# Minibinder mutations against an N-acetyltransferase domain protein

The target was an N-acetyltransferase domain-containing protein from Hyphomicrobiales.

Target sequence: MTSFIALRQASRRDASELAILADIASRGFASWLWFAGVENGVSDTPLERGRLKMGEEEAVGSWRDAVIAEAYGEVAGVAIGHALGEGIGDIEATIPATAPMVALQKTVVGSWFIGSLGVYRHLRGIGIGRRLLDDQIERADSRPVSLITASDNEAALSLYGRNGFLEAARADAVPLFDNSKRHAWVLMTRSAA

Starting minibinder, 63 residues: MKETAFKKFGRKLAALPPSNPDYFELKEKYADGLWDLMMSGSPEVEEAVNKMAEELVERIEKQ

Predicted structure:
Amino acid sequence: MTSFIALRQASRRDASELAILADIASRGFASWLWFAGVENGVSDTPLERGRLKMGEEEAVGSWRDAVIAEAYGEVAGVAIGHALGEGIGDIEATIPATAPMVALQKTVVGSWFIGSLGVYRHLRGIGIGRRLLDDQIERADSRPVSLITASDNEAALSLYGRNGFLEAARADAVPLFDNSKRHAWVLMTRSAA
Amino acid sequence: MKETAFKKFGRKLAALPPSNPDYFELKEKYADGLWDLMMSGSPEVEEAVNKMAEELVERIEKQ
């Protein structure tokens, strides 16, 4: 065990770190979605909207659901996971960028879904991602574990492959911006057995 | 064919022109619910999202 890495439950004071790390983990999808707050005039930046979301007292998918990894006494990473319920079926595919991810999620209802797992760039490669993943697998209890990652994220694919995950499906990603490099969203699953 | 409030909200929002005076507020509320459903599976979250959607669908329909 690497003694310089410590896991803890997030607090509301972590909201800014949570927004940044969730955006890192989603390769900009979080801030792309949170831009709706800028369009509506309720936030100056998408990350400010994300900070408000992550710091909500009563919201789910916020600080209450997040595990923080600290390294060398500093915030280094986050994981957010949950038991994926039938509510994913309530999403109409009206936002093209979300449709491939939602379609993949619909195939893994009942799994422990890791929605975010991110580590600050300068702190990667020293075991933080593995510690967060191990914690998420433990929280899944007897459920299979599922997640979605980009087909060109070789480090994440390697981490998950070494920890018992297999590719279950993939779907072509809809580019978030003009001229975005093409990739697929890869659904990876780890059986409960 | 049964349609949940959030599914109906998404469909109604997709049919609205950006010139609708509530468009950007409704878009922001939809994005918020979308984040919740994609990142959470609890019955409490699903209930809250659909309650919000019911109110917003009613508001759209009253325009």

The target's site combined hydrophobic residues, including Phe29, Leu33, Trp34, Ile91 and Val102, with basic Arg49 and Lys53 and acidic Asp90 and Glu92. The binder engaged it mainly through the second of its three helices.

Structures and binding changes alike were computed predictions, and nothing was measured. Each variant was built on and compared with the incumbent, the best design so far.

## R11A + M38Y + E46D

Binder Arg11 had no steady partner, Met38 lay against target Phe29, Met101 and Val102, and binder Glu46 hydrogen-bonded to target Gly87. Scored the variant; predicted verdict: strongly detrimental. No reliable complex emerged. Tyrosine may have crowded the methionine's site, but the mutations were not separated.

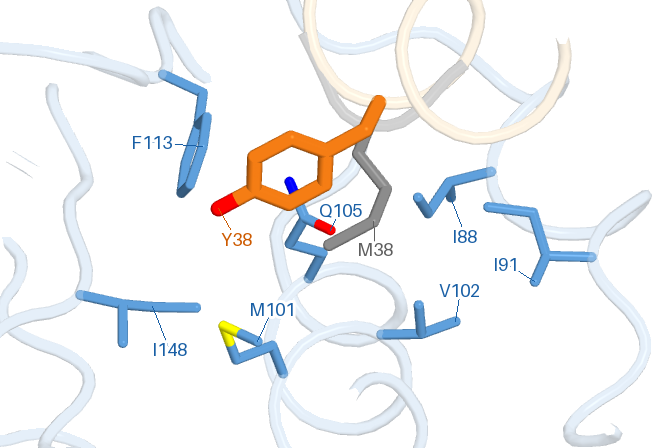
M38Y overlaid on the earlier pose near target Met101 and Val102, with the old side chain gray, the new orange and target residues blue. These views use one predicted model apiece and draw its polar contacts as dashes; a bond that most other predictions lack is treated as absent in the text.

## Y30H + S42V

Binder Tyr30 rested on target Ile95, while binder Ser42 grazed target Val60. With both swapped, the design ended up a much weaker predicted binder. Its placement was uncertain; the smaller, more polar histidine perhaps covered Ile95 poorly.

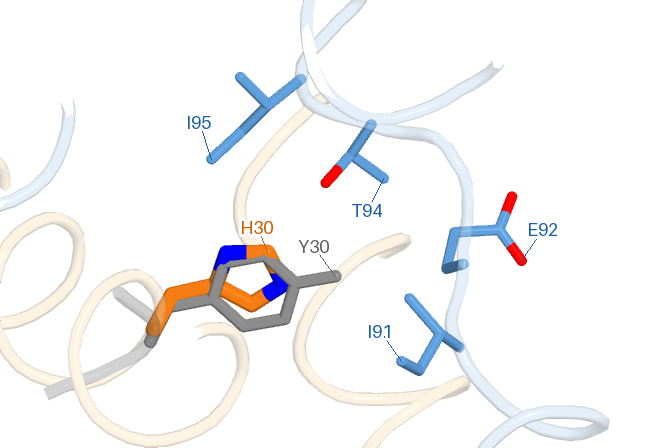
Y30H near target Thr94 and Ile95.

## M38H

Binder Met38, nestled among target Phe29, Met101 and Val102, was mutated alone. Checked in silico, it looked like a major downgrade. No dependable pose was found, but a rigid, polar ring plausibly suited these nonpolar neighbours less than flexible methionine.

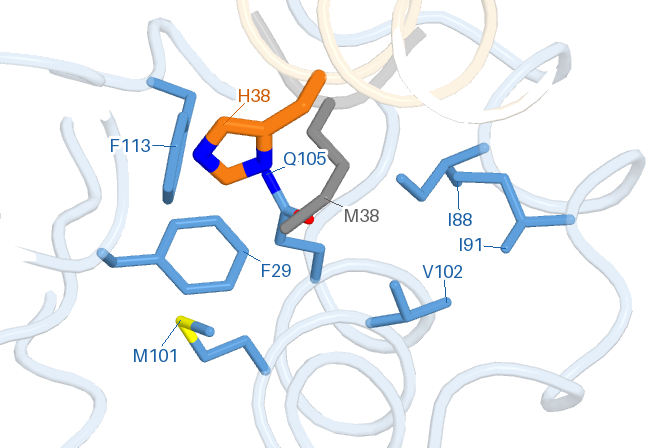
M38H overlaid on the earlier pose, among target Phe29, Met101 and Val102.

## M39S

Binder Met39 touched target Gly115 and made a backbone hydrogen bond to target His82. The variant's affinity was estimated to be far below the incumbent's. Serine kept the bond but lost Gly115, suggesting that side-chain reach mattered.

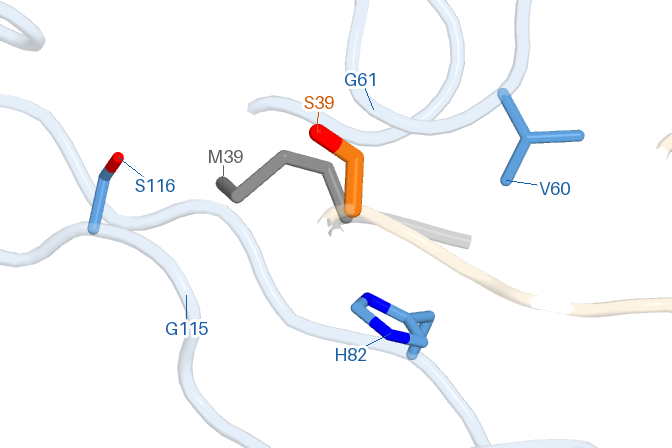
M39S near target His82 and Gly115.

## K7V

Binder Lys7, on the first helix, lay against target Glu92. The variant's modelled interaction lost much strength against the incumbent. Valine touched target Asp90, Ile91 and Glu92, but binder Thr4 lost its hydrogen bond to Asp90 and binder Met38 left target Phe29. The branched side chain may have shifted the binder's seating.

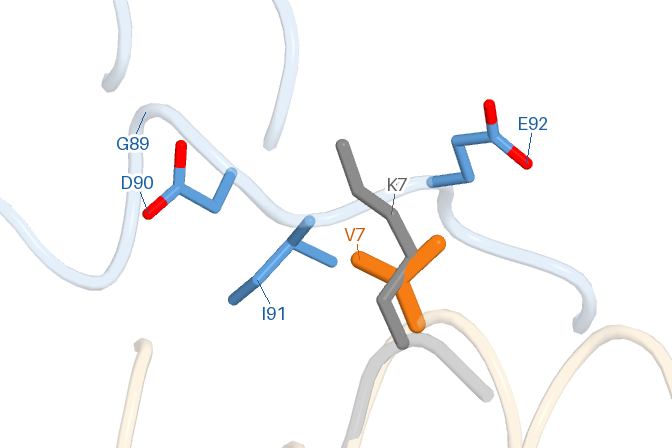
K7V beside target Asp90, Ile91 and Glu92.

## D32Y + M39Q

Binder Asp32 formed salt bridges with target Arg49 and Lys53, and binder Met39 reached target Gly115. Scored the pair; computed verdict: severely detrimental. The binder could not be placed reliably. Either charge removal or the more polar glutamine could have been responsible.

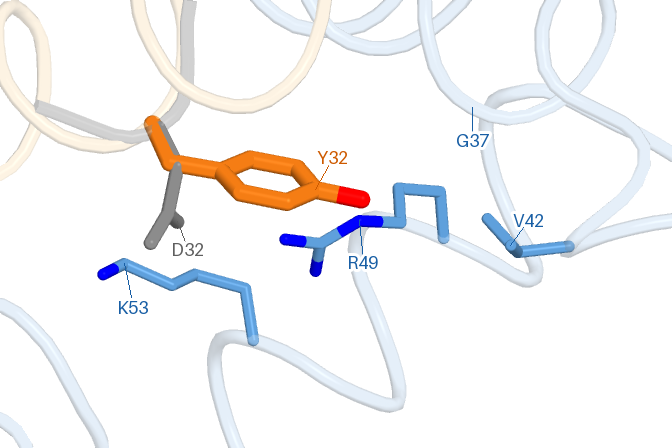
D32Y overlaid on the earlier pose, near target Arg49 and Lys53.

## F6H + Y30L

Binder Phe6 and Tyr30 leaned on target Asp90 and Ile95, respectively. Swapping both left a far weaker binder in the prediction. No trustworthy structure was available to explain why.

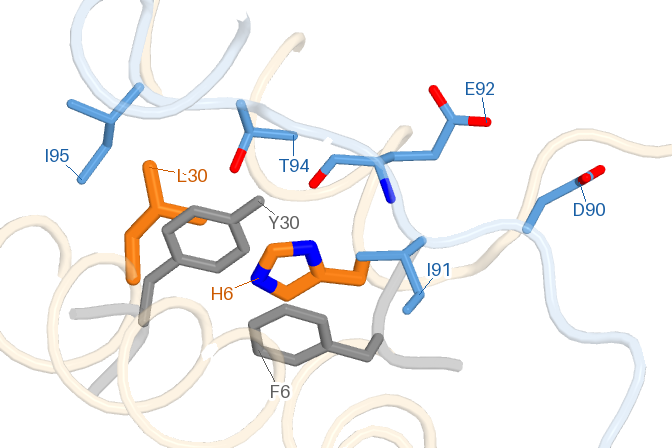
Y30L and F6H near target Asp90 and Ile95.

## W35F + M38A

Binder Trp35 sat among target Ala30, Leu33, Trp34, Lys53 and Met54; binder Met38 occupied the patch around target Val102. Checked in silico, the pair looked like a steep downgrade. The pose was unresolved. Both mutations removed hydrophobic bulk, so either might have left a gap.

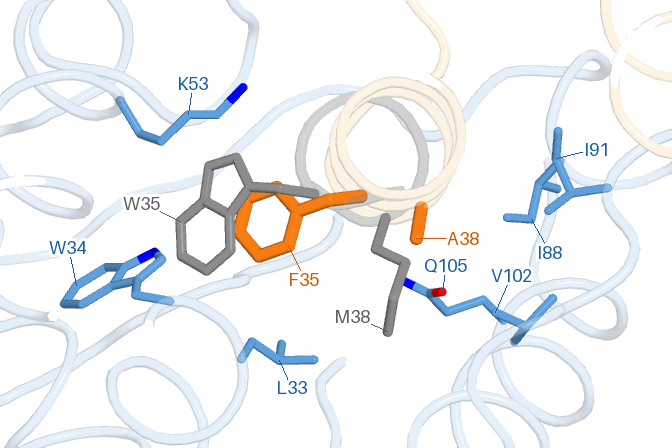
W35F and M38A with target Leu33, Trp34 and Val102.

## W35F

Binder Trp35, in the pocket by target Leu33 and Trp34, was changed alone. Affinity was estimated to be higher than the incumbent's, and this variant replaced the starting design. Phenylalanine kept the same partners, apparently supplying enough aromatic surface. Binder Glu28 gained a hydrogen bond to target Asn40, while binder Asp32 lost both its bridge to target Lys53 and its proximity to like-charged target Glu56. This implicated M38A in the preceding loss.

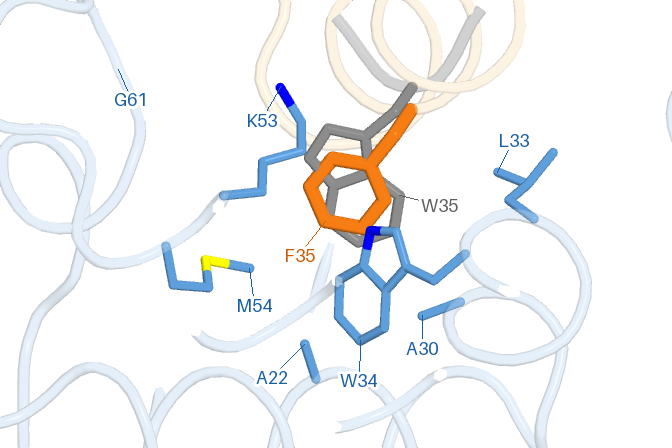
W35F among target Ala30, Leu33, Trp34 and Met54.

## K7Q + D36S

Binder Lys7 now touched target Asp90 and Glu92, and binder Asp36 paired with target Lys53. The predicted interaction lost considerable strength against the incumbent. Gln7 hydrogen-bonded to the Asp90 backbone, but Ser36 only brushed target Val60. Losing its salt bridge probably hurt, although binder Asp32 regained Lys53.

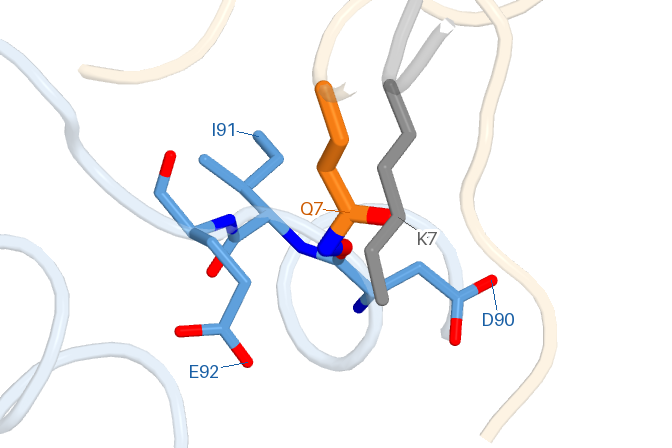
K7Q beside target Asp90, Ile91 and Glu92.

## E25K + A31G + D32F

Binder Glu25, Ala31 and Asp32 met target Asn40, Leu33 and Arg49 through a backbone hydrogen bond, packing and a salt bridge, respectively. Scored the variant; predicted verdict: heavily detrimental. No convincing pose remained. Glycine may have loosened the helix, and phenylalanine could not replace the salt bridge.

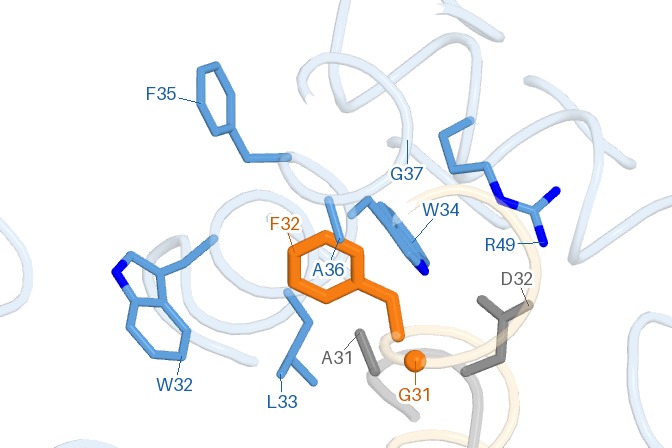
D32F and A31G overlaid on the earlier pose, near target Leu33 and Arg49.

## K7M + A31E

Binder Lys7 contacted target Asp90 and Glu92, and binder Ala31 abutted target Leu33. After the swaps, expected binding ended up much weaker. The geometry was uncertain, though pressing a larger, charged side chain against leucine was a plausible cost.

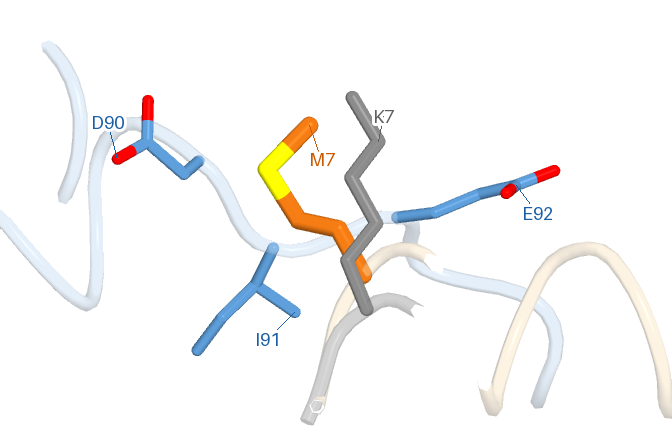
K7M near target Asp90 and Glu92.

## K7Q

Only binder Lys7, beside target Asp90 and Glu92, was mutated. Checked in silico, it looked like a downgrade. Glutamine kept both neighbours, but binder Thr4 and Glu28 lost hydrogen bonds, perhaps explaining the decline. The larger loss with K7Q + D36S suggested that D36S had done additional harm.

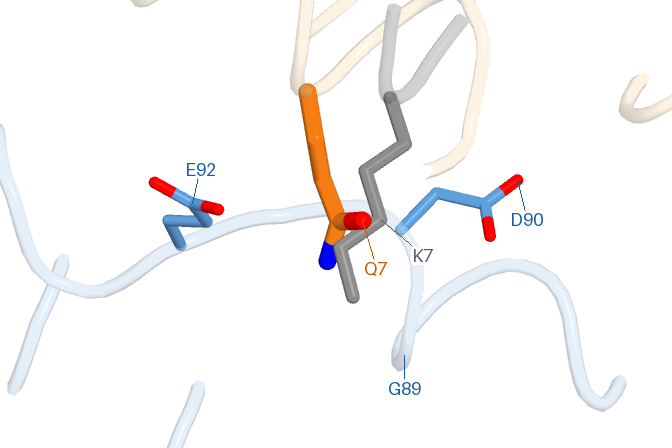
K7Q with target Gly89, Asp90 and Glu92.

## K7Q + E28D + F35W

Binder Lys7 touched target Asp90 and Glu92, binder Glu28 bonded to target Asn40 and Arg49, and binder Phe35 filled the pocket by target Trp34. Estimated affinity was higher than the incumbent's, and all three mutations were carried forward.

Gln7 hydrogen-bonded to the backbone of target Gly89, and the shorter Asp28 kept both polar partners. Restored Trp35, whose ring has a donor that phenylalanine lacks, added hydrogen bonds to the backbone of target Val60 and Gly61. Glutamine and tryptophan had each been the poorer option in earlier comparisons, so context probably mattered; E28D was never isolated.

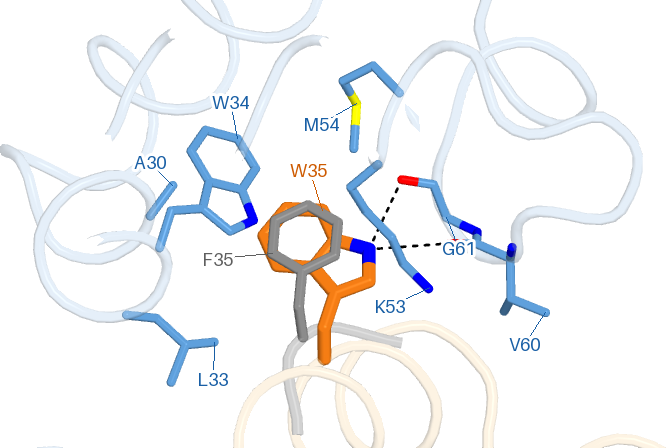
F35W among target Trp34, Val60 and Gly61.

## F24H + L34F + S40Q

Binder Phe24 lay on target Glu39 and Asn40, binder Leu34 touched target Ile91, and binder Ser40 hydrogen-bonded to target His82. The computed interaction weakened sharply against the incumbent. His24 kept its partners, while Phe34 and Gln40 gained some. The contacts did not readily explain the loss, although binder Met38 parted from target Val102.

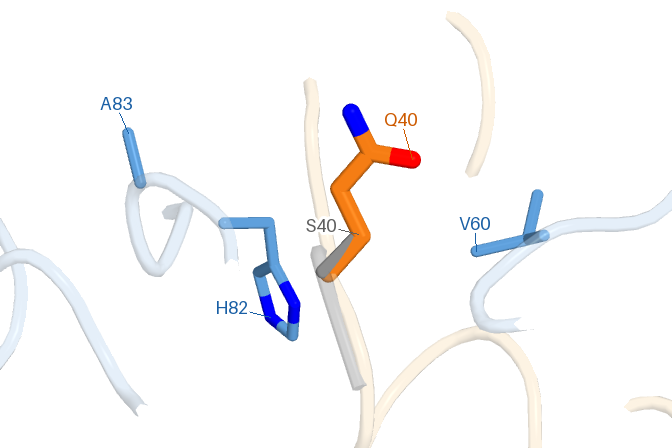
S40Q near target Val60 and His82.

## D36F + S40A + E46D

Binder Asp36 and Ser40 bonded to target Lys53 and His82, respectively; binder Glu46 lay against target Gly87 and Asp90. Scored the variant; modelled verdict: detrimental. Asp46 hydrogen-bonded to Gly87, but Phe36 and Ala40 lost their predecessors' bonds, and binder Asp32 lost its bridge to target Arg49. The polar losses likely outweighed the gains.

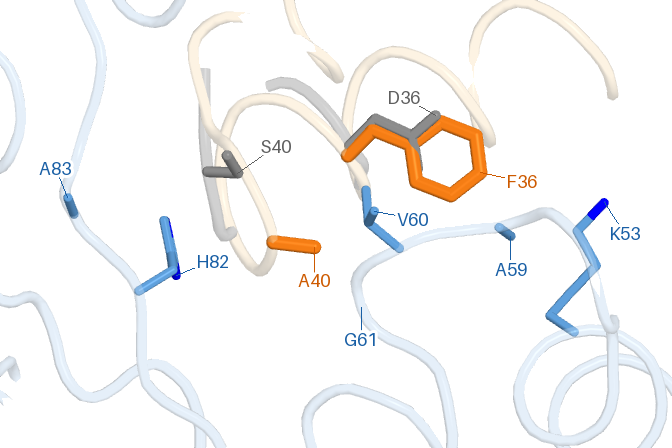
S40A and D36F near target Lys53, Val60 and His82.

## R11K + E46A

Binder Arg11 lacked a consistent contact, and binder Glu46 sat against target Gly87 and like-charged Asp90. With both swapped, the design ended up a stronger predicted binder and became the incumbent. Lys11 reached target Glu92, Ala46 only skimmed the surface, and binder Phe6 settled on target Asp90 and Ile91. Relieved repulsion and new packing were both plausible contributors.

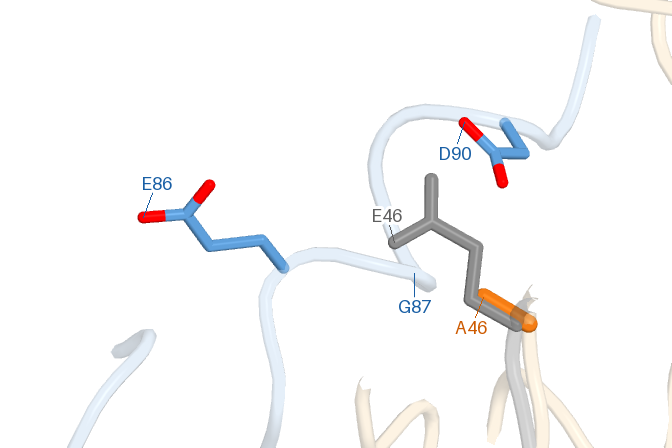
E46A near target Gly87 and Asp90.

## L34R

Binder Leu34 rested on target Ile91. Checked in silico, the mutation looked like a large downgrade. Arginine kept Ile91 and reached target Thr98, but binder Phe6 and Trp35 lost target Ile91 and Ala30, respectively. An unpaired charge probably suited this largely nonpolar spot poorly.

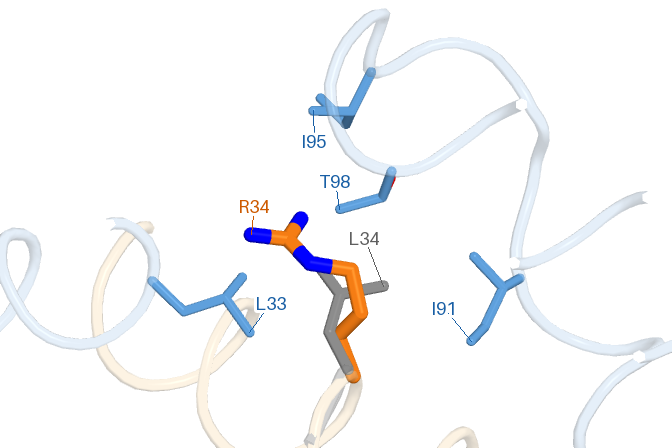
L34R among target Leu33, Ile91 and Thr98.

## The final design and what the target favors

The best design carried K7Q + R11K + E28D + E46A. It was predicted to bind far better than the start, with a confidently modelled interface.

Final sequence: MKETAFQKFGKKLAALPPSNPDYFELKDKYADGLWDLMMSGSPEVAEAVNKMAEELVERIEKQ

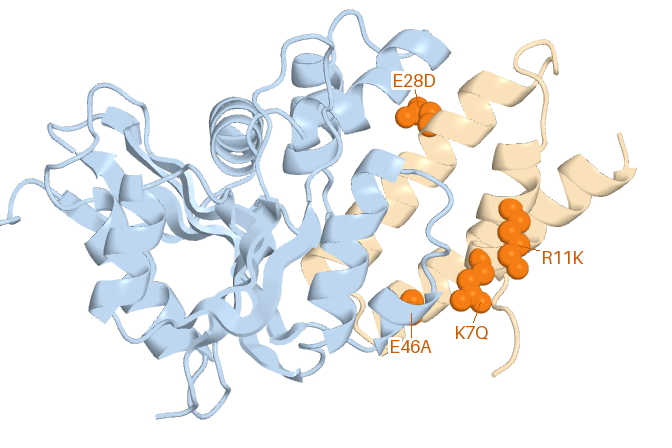
The final complex, with the target pale blue, the binder pale orange and side chains differing from the start as orange spheres.

The predictions favor a hydrophobic face on the binder's second helix: leucine at 34, an aromatic ring at 35, and flexible methionines at 38 and 39. Both phenylalanine and tryptophan served at 35, depending on the accompanying mutations. Small Ala31 and aromatic Tyr30 also seem worth keeping, though they were changed only in combinations.

Around that face, they favor acidic binder residues at 28, 32 and 36 opposite target Arg49 and Lys53, and a small hydrogen-bonding residue at 40 beside target His82. Binder Gln7, Lys11 and Ala46 succeeded as parts of combinations and are not established as independent gains.

The clearest things to avoid in the binder are arginine at 34, histidine or alanine at 38, serine at 39 and valine at 7. Touching more target residues did not by itself improve predicted binding.